Editing a minibinder against a MarR family regulator

The target is a MarR family transcriptional regulator, with this sequence: MSTNESDAPVHWLAPDEEQSWRAYLRMVTAVQVRTAHDLAELGLSEPDYEVLSTLSEHPEGTSTLHEQAAKMGWSRSRLSRHASRMEARELIRRAPDPNDGRGCLLVLTATGWDTLREAAPTHVASVRRHFVDRLTPDELAALHRIAEKLSEAP

The starting design is a minibinder of 92 residues: MSKEEFVEELLEEAFEAFDEAEKLIKEWYEEIVEHGVSGKIARKYLRKILRLYRRVLRLYKESGVENEDFEDTLRDIKQLLAKPLVIVLQFQ

Modelled complex:
């Protein structure tokens, strides 16, 4: 659609700015698809791995369902339903939240710990193959600086 | 039918639509692995997920119910459709 009729002019991207923006979008999709594919060969979805790895960062392998959902940028309903599927696979279990009688905790099971322990080397190798090892040290350092800049709240 | 039962049925329909959208994303990822990133293929999946989103949104609006879980589920579906959408926009 033409924008010539707008009352307020659009500040269109310059060609090189547009190229960089499109390349960023393609990069995010390509890396995500490739790492997800490698996890799927282990019988894990990317969200499965995210839940397992995030829970493992806590001393007791636990997190409230609410806090976990917030960390993943998911609704509580979405995480609750995903957690039920992971629970059916014995990767996690639910427990009452001692600090909130209406809430619950997600808890890594022994199987969940073992699954993560076995999957982590493959996931790291996937991230290396599809992301880290394809960048120079300078490129990786620049990406880190860019990511911190763009992740800051306005 | 009680109000609570009606809301549960609406939520179940929203959850089923979300599950189908997740399945479509998984199918689309398989296409990307096999054939690479394609605007035409991304548009195919975008249209399918958008149809799911629109159907659930219509059901919610026509229901007259206000429900936070339903609204969250609509937002969750929208997050999924954004994935092929960003690719489609590259080819316009």
């Amino acid at each position: 659609m033409s924008t010539n009729e707008s009352d307020a002019p659009v500040h269109w991207l310059a060609p090189d700015e547009e190229q960089s923006w499109r390349a960023y979008l393609r990069m995010v999709t390509a890396v995500q698809v490739r790492t997800a594919h490698d996890l799927a060969e282990l019988g894990l979805s990317e969200p499965d791995y995210e839940v397992l790895s995030t829970l493992s960062e806590h001393p007791e392998g636990t997190s409230t369902l609410h806090e976990q959902a917030a960390k993943m940028g998911w609704s509580r309903s979405r995480l609750s339903r995903h957690a039920s599927r992971m629970e059916a696979r014995e990767l996690i279990r639910r427990a009452p939240d001692p600090n909130d009688g209406r809430g619950c905790l997600l808890v890594l099971t022994a199987t969940g710990w073992d699954t993560l322990r076995e999957a982590a080397p493959t996931h790291v190798a996937s991230v290396r193959r599809h992301f880290v090892d394809r960048l120079t040290p300078d490129e990786l350092a620049a990406l880190h600086r860019i990511a911190e800049k763009l992740s800051e709240a306005p | 039918m009680s109000k609570e039962e009606f809301v549960e049925e609406l939520l179940e329909e929203a959850f089923e639509a979300f599950d189908e959208a997740e399945k479509l994303i998984k199918e689309w990822y398989e296409e990307i692995v096999e054939h690479g990133v394609s605007g035409k293929i991304a548009r195919k999946y975008l249209r399918k997920i958008l149809r799911l989103y629109r159907r659930v949104l219509r059901l919610y609006k026509e229901s007259g119910v206000e429900n936070e879980d339903f609204e969250d589920t609509l937002r969750d579906i929208k997050q999924l459709l954004a994935k092929p959408l960003v690719i489609v926009l590259q080819f316009q």

All structures and binding effects described here are computed, and none has been measured.

The first mutant carries D19Q and T73L, and it is predicted to grip the target far less tightly than the starting design. The binder's Asp19 forms a salt bridge with the target's Arg81, which neutral glutamine cannot do, while its Thr73 only grazes target Ser77. The mutant cannot be placed reliably on the target, so blaming the lost charge is an inference. The starting design remains the incumbent, the best design so far.

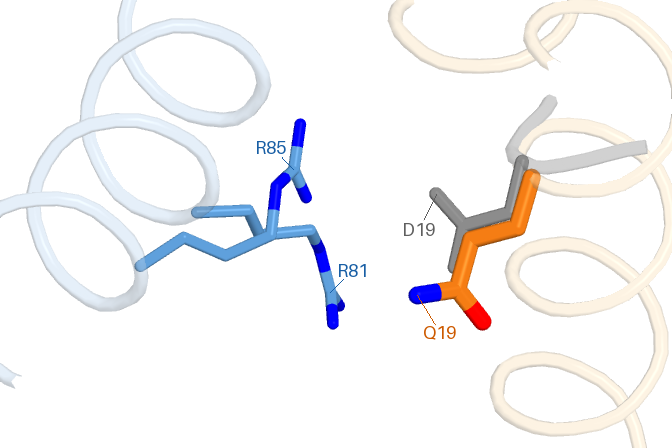
D19Q beside target Arg81 and Arg85, with the old side chain in gray, the new one in orange and target residues in blue. In every panel, a dashed line is a polar contact in that particular model; only those that persist from model to model count as bonds in the text.

After I87M and Q90M, predicted binding is on par with the incumbent's. In the binder's third helix, Met87 rests against target Thr29 just as isoleucine does. Met90 keeps its backbone hydrogen bond to target Arg22 but trades glutamine's other contacts with Arg22 and Arg26 for packing against target Leu25. With new contacts also appearing elsewhere, gains and losses may cancel. Neither edit is kept.

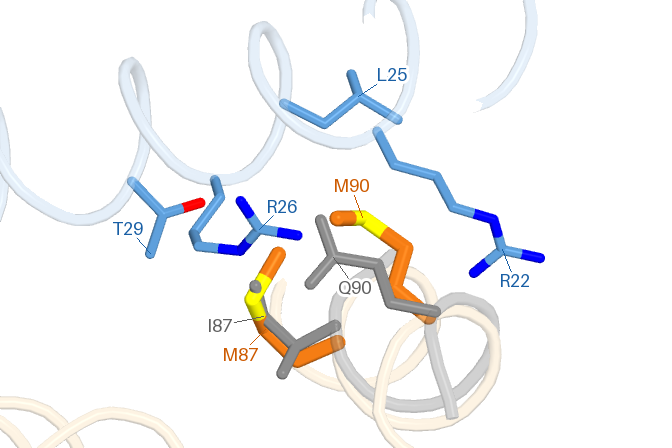
Q90M and I87M with target Arg22, Leu25, Arg26 and Thr29.

With F15L and D76Q, computed affinity drops sharply. In the incumbent, Phe15 lies against target Arg81, while Asp76 hydrogen bonds to target Ser75 and touches Arg78. The mutant has no dependable modelled complex. It removes both an aromatic ring and a negative charge from beside the target's arginines, and either loss could matter.

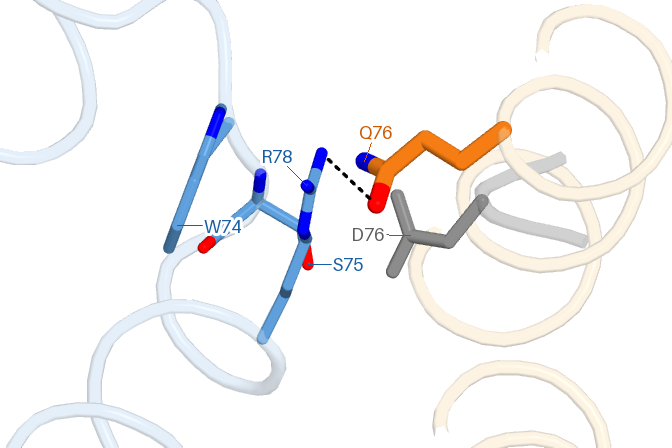
D76Q near target Trp74, Ser75 and Arg78.

The pair V37I and D76E is flagged for a predicted gain in affinity. Val37, in a binder loop, has no lasting contact with the target, but the larger isoleucine reaches target Arg26, Thr29 and Ala30. The binder's Glu76, one carbon longer than aspartate, retains the contacts with target Ser75 and Arg78 and adds a hydrogen bond to the Ser75 backbone. That arginine also gains a salt bridge from binder Glu22 and loses a hydrogen bond from binder Gln79. Extra reach could help at either position, and both edits enter the new incumbent.

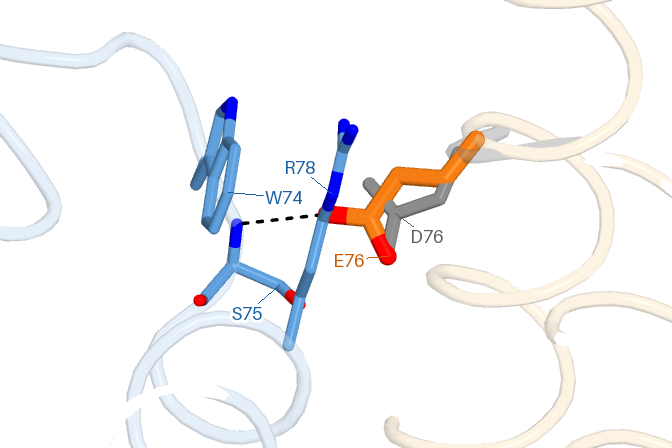
D76E near target Trp74, Ser75 and Arg78.

In the mutant with R75I and V86E, the binder's modelled hold is weaker. Its Arg75 has only a glancing contact with target Ser75 to lose. Its Val86, however, sits against target Leu25, which the replacement glutamate hardly touches. A charge is a poor partner for leucine, making V86E the likelier cause, and the pair is dropped.

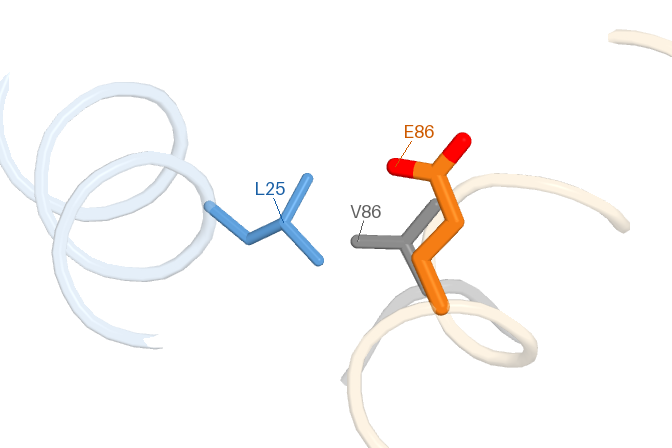
V86E beside target Leu25.

The form carrying D72Q and F91Q is expected to grip the target much less tightly. Binder Gln72 still meets target Ser75, and binder Gln91 skims target Arg22 as the phenylalanine does. The contacts do not explain so large a loss.

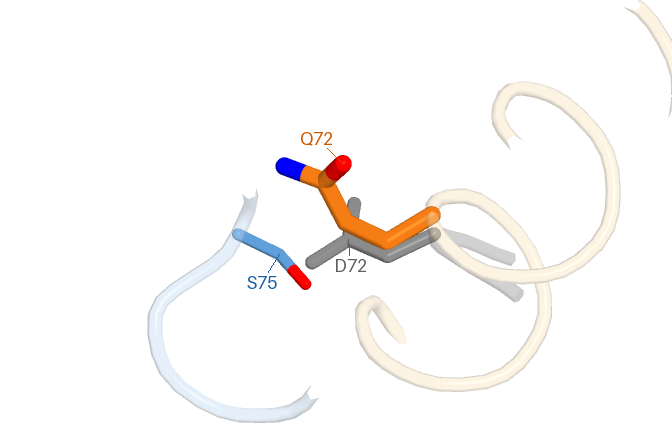
D72Q beside target Ser75.

Predicted binding after D19E and L80F is worse than the incumbent's. Binder Glu19 keeps the negative charge yet loses the salt bridge to target Arg81, merely brushing Arg85. Binder position 80 stays at the fringe of target Arg78, which loses its bridge to binder Glu22. A new hydrogen bond from binder Gln90 to target Arg26 apparently cannot compensate. The placement of an acid seems to matter along with its charge.

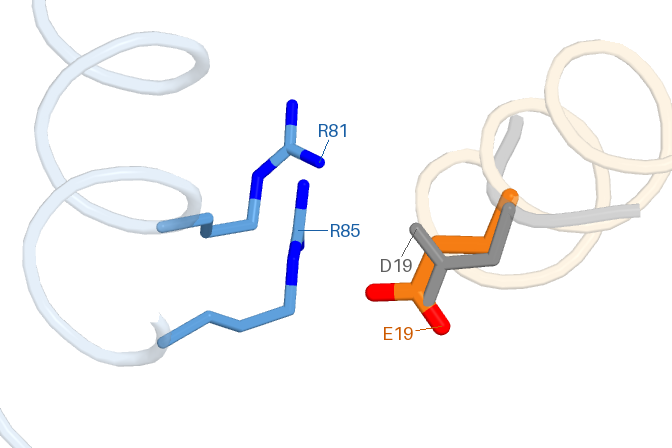
D19E with target Arg81 and Arg85.

With F15I alone, computed affinity falls steeply. Binder Ile15 still touches target Arg81, but the salt bridge between that arginine and binder Asp19 disappears. A flat aromatic ring can support an arginine side chain, so Phe15 may position Arg81 for the aspartate one helical turn away in a way that branched isoleucine cannot.

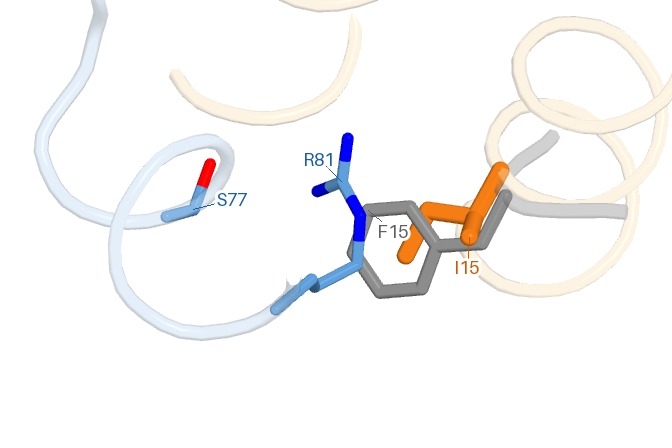
F15I with target Ser77 and Arg81.

For D19A with E76D, the prediction flags a loss of affinity. Binder Ala19 offers nothing to replace the bridge to target Arg81, and returning to Asp76 gives up the hydrogen bond to the target's Ser75 backbone. Binder Glu22 also loses its bridge to target Arg78, although binder Gln79 picks up hydrogen bonds to that arginine and the backbone of target Gly73. Either edit could account for the decline.

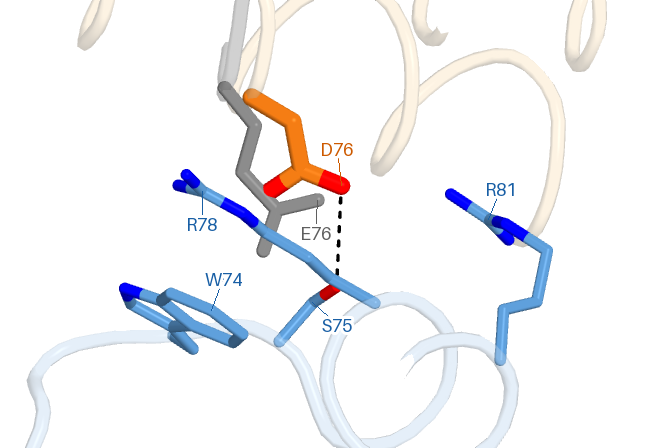
E76D among target Trp74, Ser75, Arg78 and Arg81.

With F18L and E76L, the binder's predicted hold is far weaker. The incumbent's Phe18 and Glu76 both lean on target Arg78, and a leucine side chain cannot supply glutamate's hydrogen bonds to target Ser75. No trustworthy bound arrangement emerges for the mutant, so a mismatch with this polar patch is only a plausible reading.

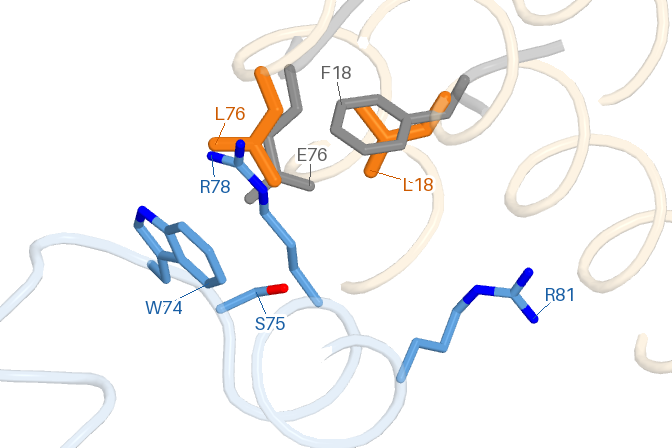
E76L and F18L among target Trp74, Ser75, Arg78 and Arg81.

The I32R and V86A form is predicted to grip far less tightly. Both edits alter hydrophobic contacts, binder Ile32 with target Val33 and binder Val86 with target Leu25. Arginine brings charge to the first and alanine shrinks the second. Either could spoil the fit, but the mutant's position on the target is too uncertain to tell.

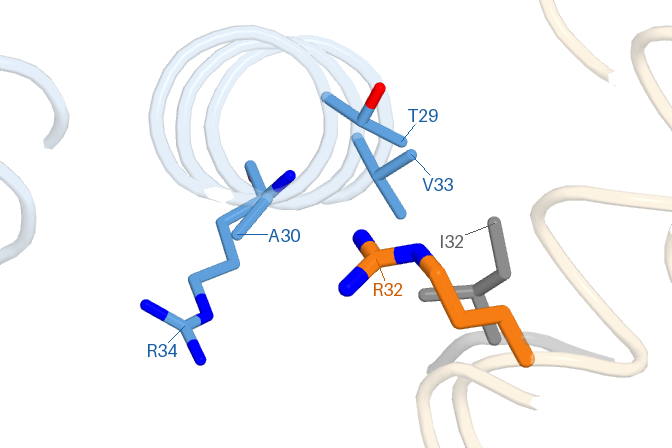
I32R, overlaid on the incumbent's pose, with target Thr29, Ala30, Val33 and Arg34.

After the single edit E76N, computed binding is far worse than the incumbent's. Binder Asn76 still contacts target Arg78 but no longer hydrogen bonds to target Ser75. New links from binder Asp19 to target Arg85 and binder Gln79 to target Arg78 do not rescue it. Asparagine is both shorter and neutral, which suggests that glutamate's reach, its charge or both are important here.

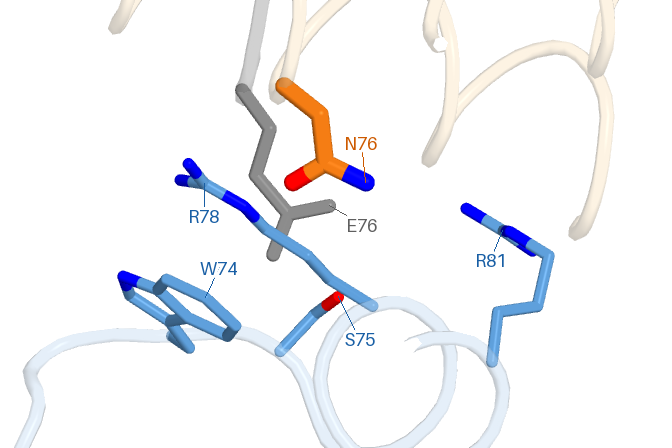
E76N among target Trp74, Ser75, Arg78 and Arg81.

The mutant combining F18Q and E76W shows a large decrease in predicted affinity. Binder Gln18 only skirts target Arg78 and Arg81. Binder Trp76 lies against target Trp74 and Arg78 but forfeits the hydrogen bonds to Ser75. Bulk appears to be a poor substitute for those bonds, though the loss of the binder's Phe18 ring may contribute.

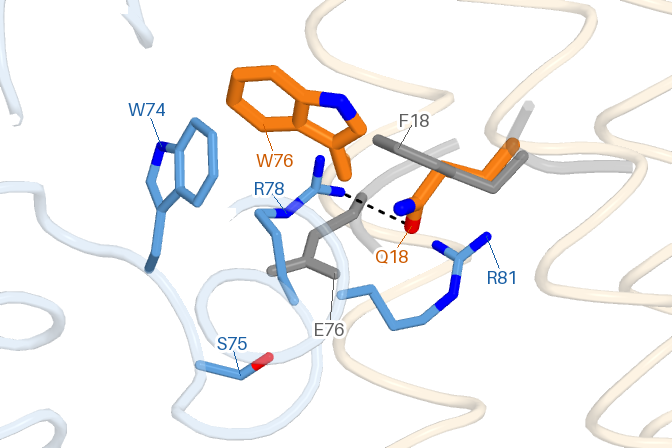
E76W and F18Q among target Trp74, Ser75, Arg78 and Arg81.

On its own, V33F is flagged for a computed affinity gain. This binder position, in the first helix, touches target His37 both before and after the edit. A phenyl ring plausibly offers histidine a broader surface than valine does. The gain comes even though binder Tyr29 loses touch with target Ala36, and binder Ile37 with target Ala30. Phe33 joins the incumbent.

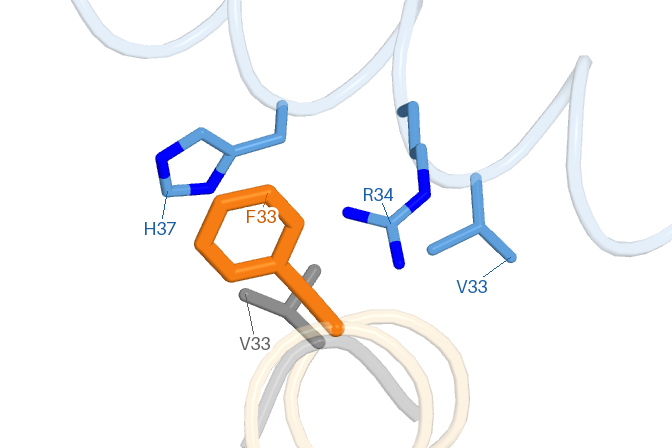
The binder's V33F with the target's Val33, Arg34 and His37.

With D19F and D72N, the modelled hold is weaker. Binder Phe19 settles against target Arg85 in place of the salt bridge to Arg81, while binder Asn72 keeps the contact with target Ser75. Both edits remove negative charge facing an arginine-rich surface, a reasonable explanation that singles out neither.

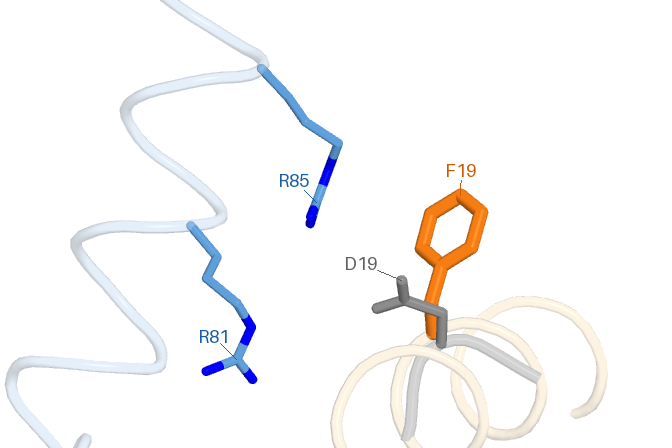
D19F with target Arg81 and Arg85.

The form with F18R and Q90I is predicted to grip the target more tightly. Binder Arg18 preserves the packing against target Arg78 and adds hydrogen bonds to Ser75 and Ser77, despite the like charge of target Arg81 nearby. New salt bridges from binder Glu12 to target Arg81 and binder Asp19 to target Arg85 may offset the repulsion. Binder Ile90 keeps the backbone hydrogen bond to target Arg22 and gains hydrophobic contact with Leu25. The two contributions cannot be separated, and both edits are carried forward.

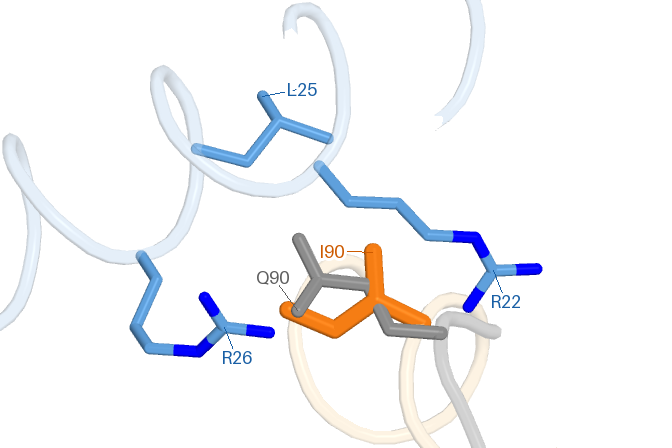
Q90I with target Arg22, Leu25 and Arg26.

After E16Q and R18Y, predicted binding is far worse than the incumbent's. Binder Tyr18 hydrogen bonds to target Arg78 but abandons Ser75 and Ser77. Binder Gln16 loses glutamate's faint contact with target Arg81, and binder Glu12 loses its bridge to the same arginine. Disruption of this polar network probably explains the drop, and neither edit is kept.

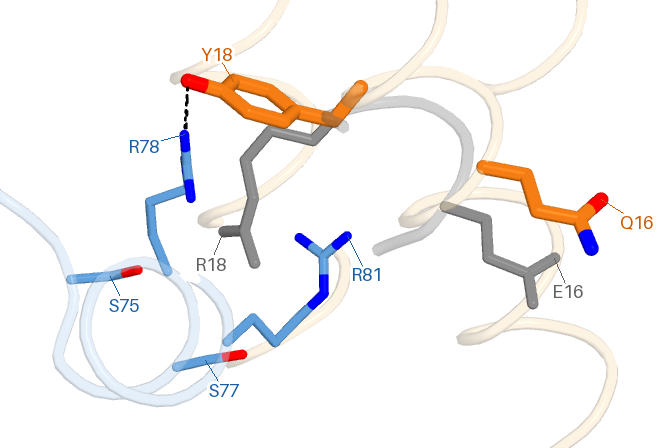
R18Y and E16Q with target Ser75, Ser77, Arg78 and Arg81.

The best design overall carries F18R, V33F, V37I, D76E and Q90I. It is predicted to bind far better than the start, and its interface is modelled with confidence. Its sequence is: MSKEEFVEELLEEAFEARDEAEKLIKEWYEEIFEHGISGKIARKYLRKILRLYRRVLRLYKESGVENEDFEDTLREIKQLLAKPLVIVLIFQ

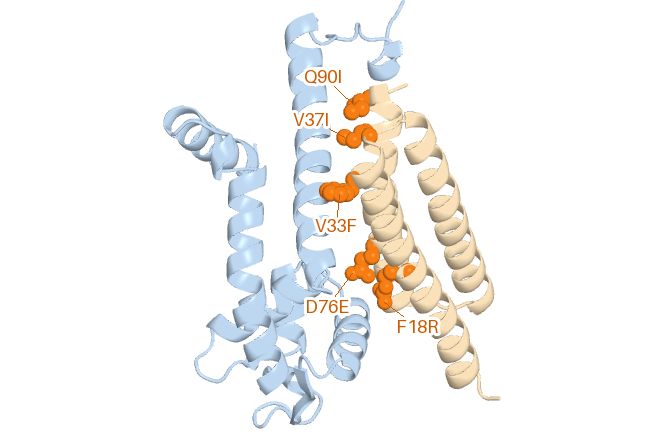
The final complex, with the target in pale blue, the binder in pale orange and side chains that differ from the start as orange spheres.

The predictions favor a binder that serves two different patches. At the target's polar patch of Ser75, Ser77, Arg78, Arg81 and Arg85, they favor well-placed acids and hydrogen bonding groups. Single edits give the clearest support to the binder's Glu76 and aromatic Phe15. Binder Asp19 and Arg18 also look valuable, though they are only ever changed alongside another residue, and binder Glu12 and Glu22 supply further salt bridges.

Along the target helix from Arg22 to His37, the predictions favor mostly hydrophobic side chains. Binder Phe33 against target His37 is the one gain traced to a single edit, and the binder's Tyr29, Ile32, Ile37, Val86, Ile87 and Ile90 complete that surface. The changes to avoid are shortening and neutralizing binder Glu76 and swapping the Phe15 ring for an aliphatic side chain. On the less direct evidence of paired edits, the predictions also favor leaving the binder's Asp19 and Asp72 in place and keeping charge out of its positions 32 and 86.